Designing a minibinder against cyanobacterial GroES

The target is the co-chaperonin GroES from Cyanophyceae, the cyanobacteria, where it caps the protein-folding chamber of GroEL. The binder is a helical miniprotein of 93 residues. All structures here are computer models, and every verdict on binding is a prediction drawn from the modeled interface, with nothing measured.

Target sequence: MAISLNSSTVIQPFGDLIFIKMVVPKDKTDNGIFLPASVQEKPQVGEITAIGPGKFRKNGSRQQADVKVGDKVLYSMYGGTEIHLGNEDYILIAEKDVLAIVG

Starting binder sequence: SEKERDARLFKKYLKINKQPLINALKKSKSDGEKELYIVMFRRIFKQIVEDYGPKPMTDEEINKEAAKIVKKILKDLGIKLDVDLLELLRANQ

This is the structural model for those sequences.
């Protein structure tokens, strides 16, 4: 279930969570016909728009993210939370679900 | 011992991670914003349980305990949120 927010909403993720602007695959139909489940689990590309402060290590320090705002990344949608922010789609994932930085 | 250290860290990090939720709920302008921060808290709570908790918990047990914590926070803040917290967390686990 997607969460709908005003387009002016500013999101600051907690812990190791990351906010990504989704890039919808071109071959998804304009009529909103959903792709098969196996396609929905494929890695996706998106742009990081916000990063949490990092999870705490046992020594009390924060584990900093290996990515930064503005990075285009390949990520897993599995377990992510979709957010509708105005007319655009975003997803909230954990840093571990970022698979690669892409150019 | 390692178990005693993990118990201390569980309590410490749970307390520390409640505060960002409290702050976010106080600042939120819409129910949708509040729901998003509640979903974020559940994910961080699961991480704390996995890393430092005294025993493994199922996703349903995590949902129930997170909902209890959030319900108390909302009550203490005087915030009304017309949503079934447990169902919200089940839909976004």

The site combines strands and loops. At one end, the target's Met1, Ile3, Ile11, Thr81 and Ile83 form a largely hydrophobic surface. Pro13, Phe14, Leu17 and Leu92 make up the middle, and at the other end Phe56 sits between the positively charged Lys55 and Lys58. The starting binder lays helices 1 and 2 across this site, with helix 4 reaching Met1. Each variant is made from the current lead, the best design up to that point, and is compared with it.

1. Is the interaction likely to be reinforced by mutating binder Pro20 to Ala, where the proline in helix 1 rests against target Phe14? No, it is predicted to be severely undermined, and the starting design remains the lead. The variant cannot be placed on the target with confidence. Alanine is smaller and usually suits a helix better, but without a reliable model of the complex, the contacts offer no explanation.

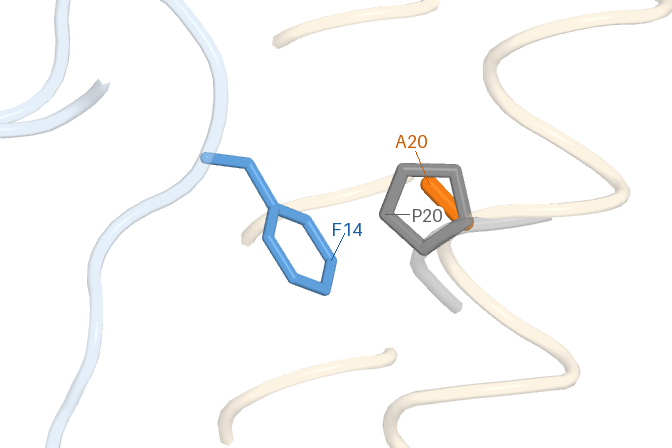
Binder Pro20 to Ala near target Phe14, laid onto the earlier design's pose, with the old side chain gray, the new one orange and target residues blue. These views use one predicted model apiece and draw its polar contacts as dashes; the text goes by what most predictions agree on, which may be fewer bonds.

2. Does mutating binder Asn92 to His, at a helix 4 position that only grazes target Met1 and Thr81, weaken or strengthen the association? It is predicted to strengthen it, and this variant becomes the current lead. His92 forms a hydrogen bond to the backbone of target Met1 and lies against Ile3 and Thr81. The imidazole ring offers both a flat face and polar nitrogens, which probably suits an edge of the site where hydrophobic side chains meet exposed backbone.

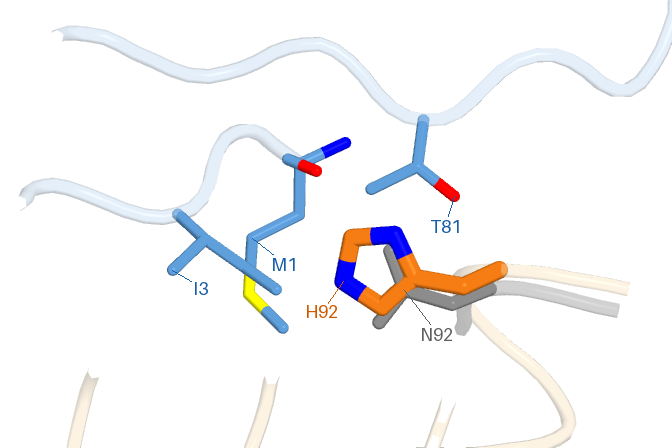
Binder Asn92 to His, with target Met1, Ile3 and Thr81.

3. A variant should be at least as good as the current lead. Does binder Leu21 to Tyr, replacing a helix 1 contact with target Phe14, clear that bar? No, its predicted binding falls short. Tyr21 still meets Phe14, and binder Ala91 picks up target Met1, but binder Pro20 loses its contact with Phe14. The larger ring may disturb how helix 1 settles around the phenylalanine.

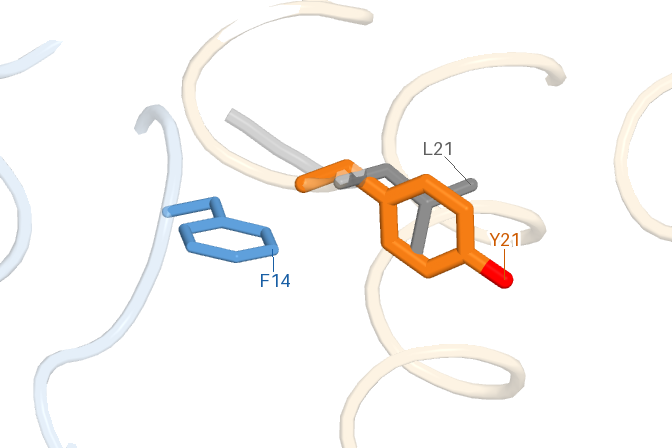
Binder Leu21 to Tyr, with target Phe14.

4. Is binding gained or reduced with binder Leu21 to Met, again changing the leucine that touches target Phe14? It is predicted to be reduced, so Leu21 stays. Met21 also touches Phe14, and the contacts alone do not explain the drop. Since both an aromatic ring and a flexible chain do worse, the compact, branched shape of leucine may simply fit best.

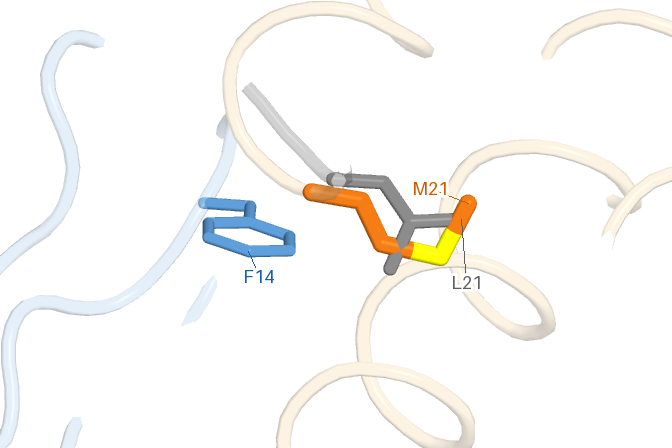
Binder Leu21 to Met, with target Phe14.

5. Is the interaction likely to be reinforced by binder Pro20 to Phe, exchanging the proline beside target Phe14 for an aromatic ring? No, the prediction is far poorer, and the lead is unchanged. No trustworthy bound arrangement emerges. Crowding against the target's Phe14 loop is conceivable, although size alone cannot explain both this result and the one with alanine.

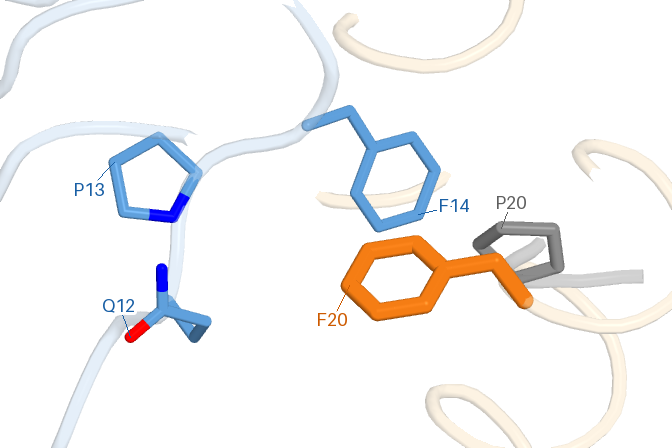
Binder Pro20 to Phe, with target Gln12, Pro13 and Phe14.

6. Does binder Asn17 to Thr, at a helix 1 position in faint contact with target Phe56, weaken or strengthen the association? It strengthens the modeled association, and Thr17 joins His92 in the current lead. The threonine itself hardly touches Phe56 either, and the differences appear elsewhere. Binder Tyr37 gains contact with target Ile11, binder Ile44 with Gly15, and binder Ile48 with Phe56. Meanwhile, binder Ala24 moves off target Phe14, and binder Gln47 off Lys55. The benefit is probably indirect, with the branched side chain adjusting how the helices sit and bringing helix 2 into a better fit.

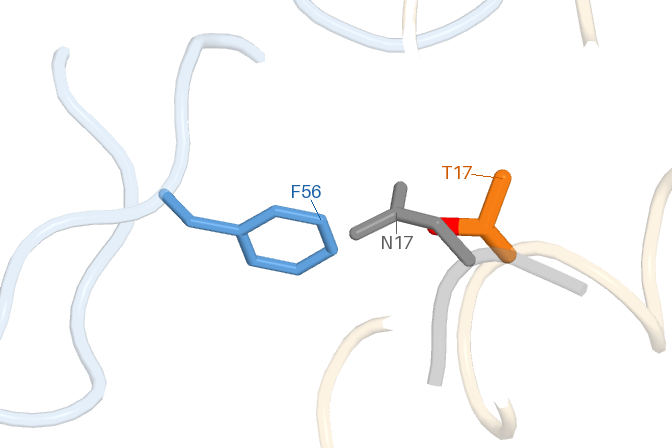
Binder Asn17 to Thr, with target Phe56.

7. Does binder Asp51 to His, replacing a helix 2 residue that forms a salt bridge with target Lys55, at least match the current lead? No, it is predicted to fall far short, and Asp51 is kept. The model cannot settle on a convincing complex. Histidine is bulkier and mostly neutral, so the likely cost is the loss of a negative partner for this lysine-rich end of the site.

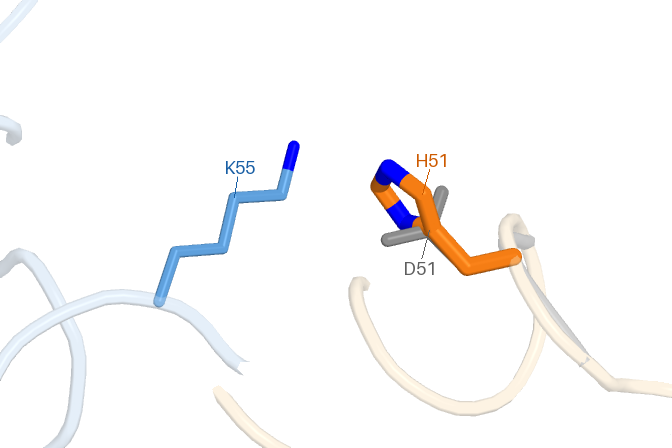
Binder Asp51 to His near target Lys55, laid onto the earlier design's pose.

8. Is binding gained or reduced with binder Asp6 to Ser, where the helix 1 aspartate pairs with target Lys58? Predicted binding is reduced, and the mutation is dropped. Ser6 makes no lasting contact with the target, while binder Arg5 comes to lie against Lys58. Losing a salt bridge and bringing positive side chains together plausibly accounts for the decline.

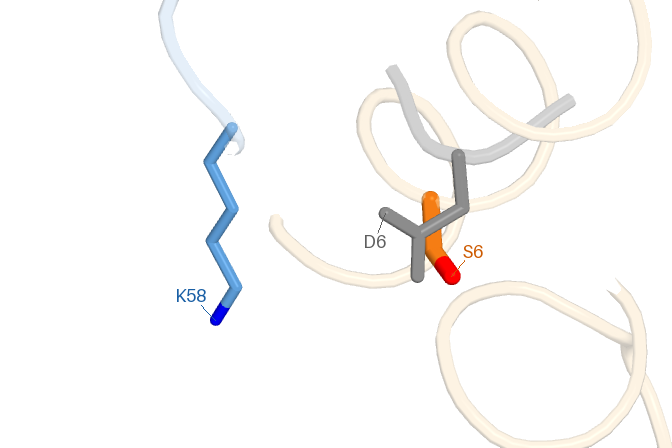
Binder Asp6 to Ser, with target Lys58.

9. Is the interaction likely to be reinforced by binder Leu36 to Ala, at a helix 2 position nestled among target Ile3, Ile11 and Ile83? No, it is expected to be greatly undermined, so Leu36 remains. Ala36 only skims those isoleucines, and a new contact between binder Val39 and target Thr81 does not compensate. A methyl group probably leaves most of this hydrophobic pocket empty.

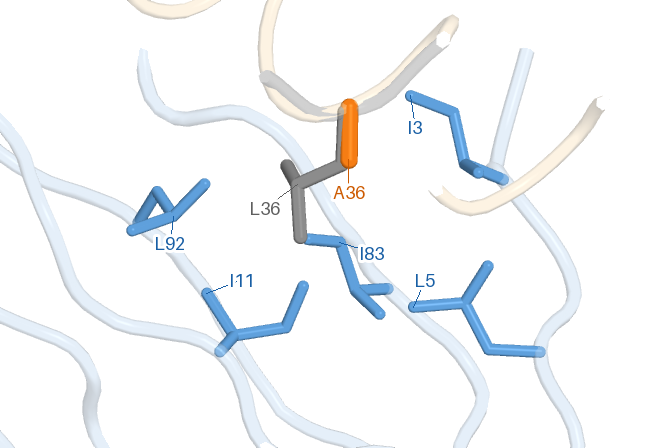
Binder Leu36 to Ala, with target Ile3, Leu5, Ile11, Ile83 and Leu92.

10. Binder Arg43, in helix 2, lies against target Leu17 and forms hydrogen bonds to Thr81 and the backbone of Gly79. Does Arg43 to Gln weaken or strengthen the association? It does neither to any clear degree in the prediction, and the lead keeps arginine. Gln43 retains the Leu17 contact but gives up the hydrogen bonds, and binder Tyr37 loses touch with target Ile11. Those bonds may contribute little overall, as is common when water can supply the same partners.

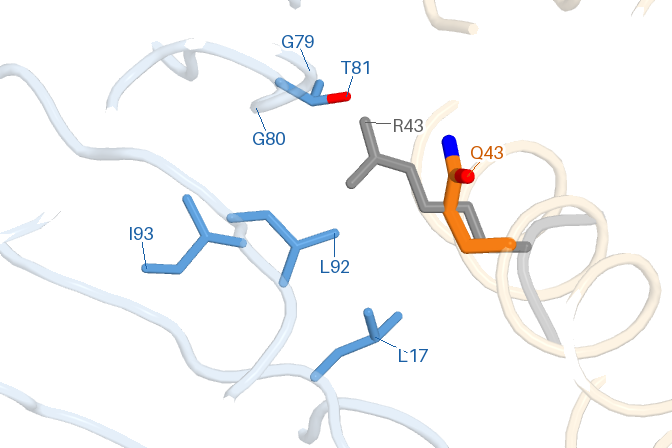
Binder Arg43 to Gln, with target Leu17, Gly79, Gly80, Thr81, Leu92 and Ile93.

11. Is binder Glu35 to Tyr, at a helix 2 position that just brushes target Ile3, at least as good as the current lead? No, its computed binding falls short, and Glu35 stays. Tyr35 makes fuller contact with target Met1 and Ile3, so the contacts do not explain the loss. Added hydrophobic contact is no guarantee of a better prediction.

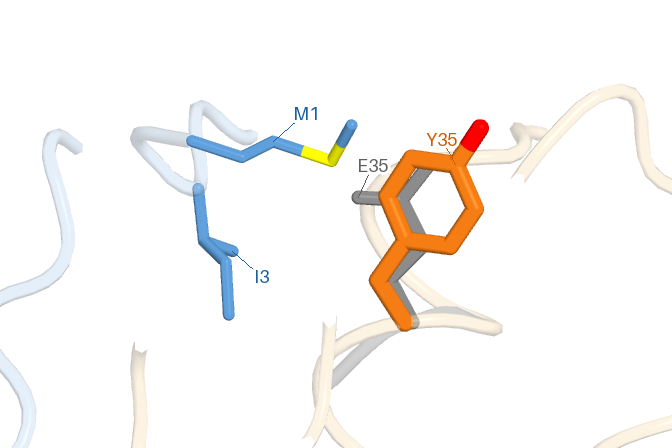
Binder Glu35 to Tyr, with target Met1 and Ile3.

12. Is binding gained or reduced with binder Leu36 to Met, changing the side chain held by target Ile3, Ile11 and Ile83? It is predicted to be sharply reduced, and the lead stands. Met36 keeps Ile11 and Ile83 but trades Ile3 for target Leu5. Binder Val39 gains target Thr81, while binder Tyr37 loses Ile11. Methionine is hydrophobic and close to leucine in volume, which suggests that this pocket also selects for shape.

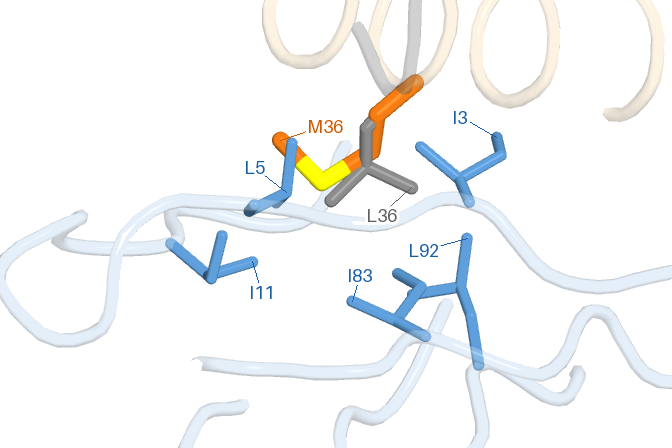
Binder Leu36 to Met, with target Ile3, Leu5, Ile11, Ile83 and Leu92.

13. The current lead carries Thr17 and His92, and its Pro20 rests against target Phe14. Is the interaction likely to be reinforced by Pro20 to Ala in this setting? Yes, it is likely reinforced, and the variant becomes the current lead. Ala20 holds the Phe14 contact, binder Ala24 regains its own, and binder Glu33 forms a hydrogen bond to target Thr9. The same mutation fared very badly in the starting design, so its effect appears to depend on the surrounding sequence. Thr17, a helical turn away, may let the helix take advantage of alanine, but no variant separates its influence from that of His92.

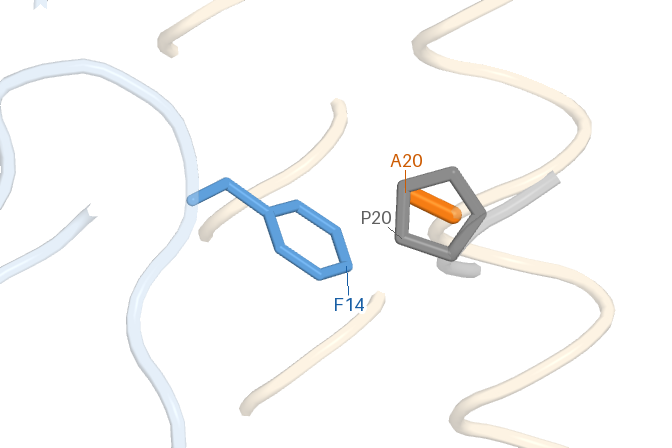
Binder Pro20 to Ala, with target Phe14.

14. Does binder Lys64 to Arg, at a helix 3 position with no consistent target contact, weaken or strengthen the association? Neither, as predicted binding is about the same, and Lys64 is retained. Arg64 also stays clear of the target. A hydrogen bond from binder Arg43 to the backbone of target Leu92 disappears with no evident cost. Keeping the same charge away from the interface would be expected to matter little.

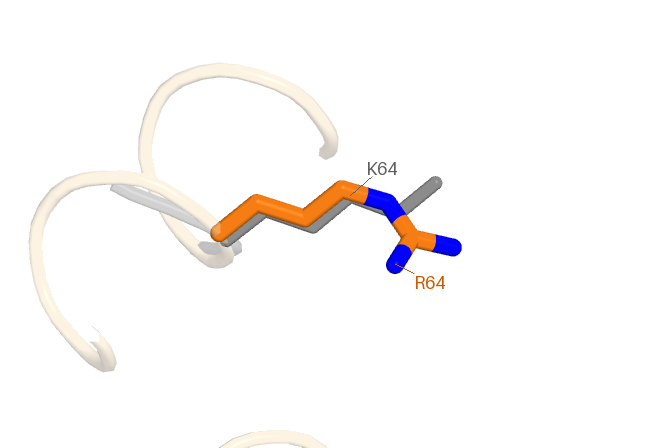
Binder Lys64 to Arg, with no target residue close enough to be drawn.

15. Binder Tyr13, in helix 1, leans on target Phe56 and forms a hydrogen bond to the backbone of Arg57. Does Tyr13 to Met meet the standard of the current lead? No, it falls far below it in predicted binding, and the tyrosine is kept. Met13 still touches Phe56 but has no hydroxyl for the backbone bond. Hydrogen bonds also vanish between binder Glu33 and target Thr9, and between binder Tyr52 and the backbone of target Lys58. The rigid ring and its polar tip probably help position the binder as a whole.

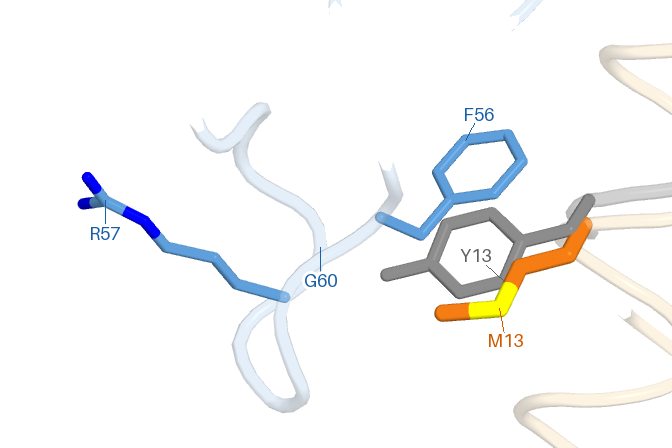
Binder Tyr13 to Met, with target Phe56, Arg57 and Gly60.

16. Is binding gained or reduced with binder Lys3 to Glu, near the start of helix 1, where the lysine does not engage the target? Neither; the prediction is essentially unchanged, and the lead keeps Lys3. Glu3 finds no partner on the target either, and the bond from binder Arg43 to the backbone of target Leu92 again drops out. A negative charge seems to offer little when it does not reach a target lysine.

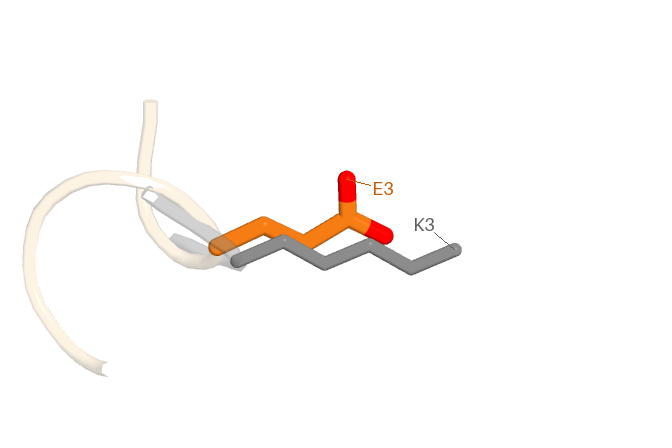
Binder Lys3 to Glu, with no target residue close enough to be drawn.

17. With Ala20 in place, is the interaction likely to be reinforced by binder Leu36 to Ala, shortening the side chain that meets target Ile3, Ile11 and Ile83? No, it is predicted to be badly undermined, and Leu36 stays. Ala36 manages only a glancing contact with Ile83. The penalty appears in both backgrounds, which supports the idea that the pocket needs filling.

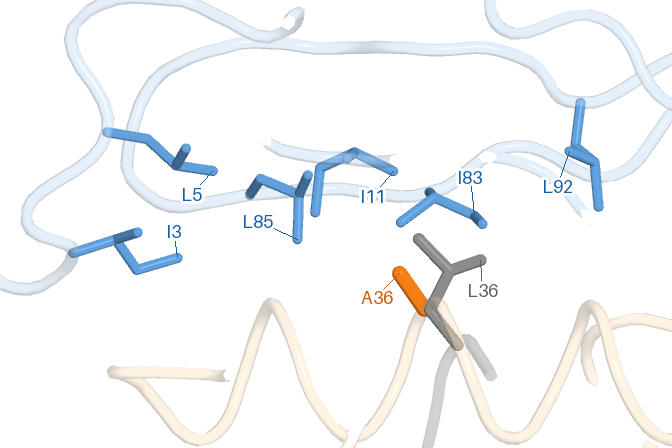
Binder Leu36 to Ala, with target Ile3, Leu5, Ile11, Ile83, Leu85 and Leu92.

18. Does binder Leu36 to Lys, placing a charged side chain where leucine contacts target Ile3, Ile11 and Ile83, weaken or strengthen the association? It is predicted to weaken it greatly, and the lead is unchanged. No dependable model of the complex results. Lysine lacks the branched shape of leucine, and burying its charge among isoleucines would probably be costly.

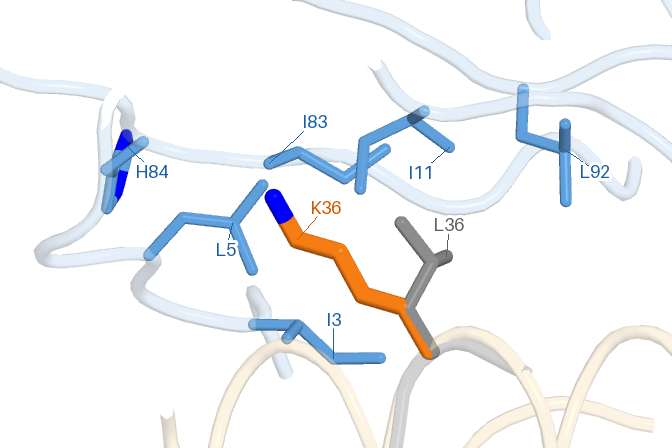
Binder Leu36 to Lys, laid onto the earlier design's pose, with target Ile3, Leu5, Ile11, Ile83, His84 and Leu92.

The best design overall is variant 13, which carries Asn17 to Thr, Pro20 to Ala and Asn92 to His. Its interface is modeled with confidence, and it is predicted to bind far better than the starting design.

Final binder sequence: SEKERDARLFKKYLKITKQALINALKKSKSDGEKELYIVMFRRIFKQIVEDYGPKPMTDEEINKEAAKIVKKILKDLGIKLDVDLLELLRAHQ

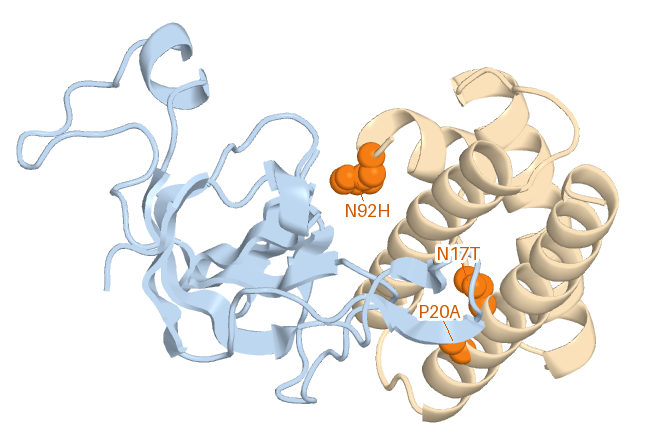
The whole final complex, with the target pale blue, the binder pale orange and the side chains that differ from the start as orange spheres.

Against this target, the predictions favor a closely fitted hydrophobic center with polar anchors at its ends. The pocket formed by target Ile3, Ile11 and Ile83 favors leucine at binder position 36 over smaller, unbranched or charged replacements. Around target Phe14, they favor leucine at binder position 21 and, once Thr17 and His92 are present, alanine at 20. Binder Tyr37, Met40 and Ile44 also cover this middle region in the final model, though no variant tests them.

At the charged end, the predictions favor binder Tyr13 against target Phe56 and the Arg57 backbone, and Asp51 opposite target Lys55. Binder Asp6 is also preferred to serine, although its salt bridge to target Lys58 is absent from the final model. At the other end, binder His92 suits the mixed surface of target Met1, Ile3 and Thr81. Binder positions 3, 43 and 64 tolerate the substitutions tried. The changes to avoid are removing the aspartates that face the target's lysines, replacing Tyr13 or Leu36 on the strength of hydrophobicity alone, and adding aromatic bulk at binder positions 20, 21 or 35.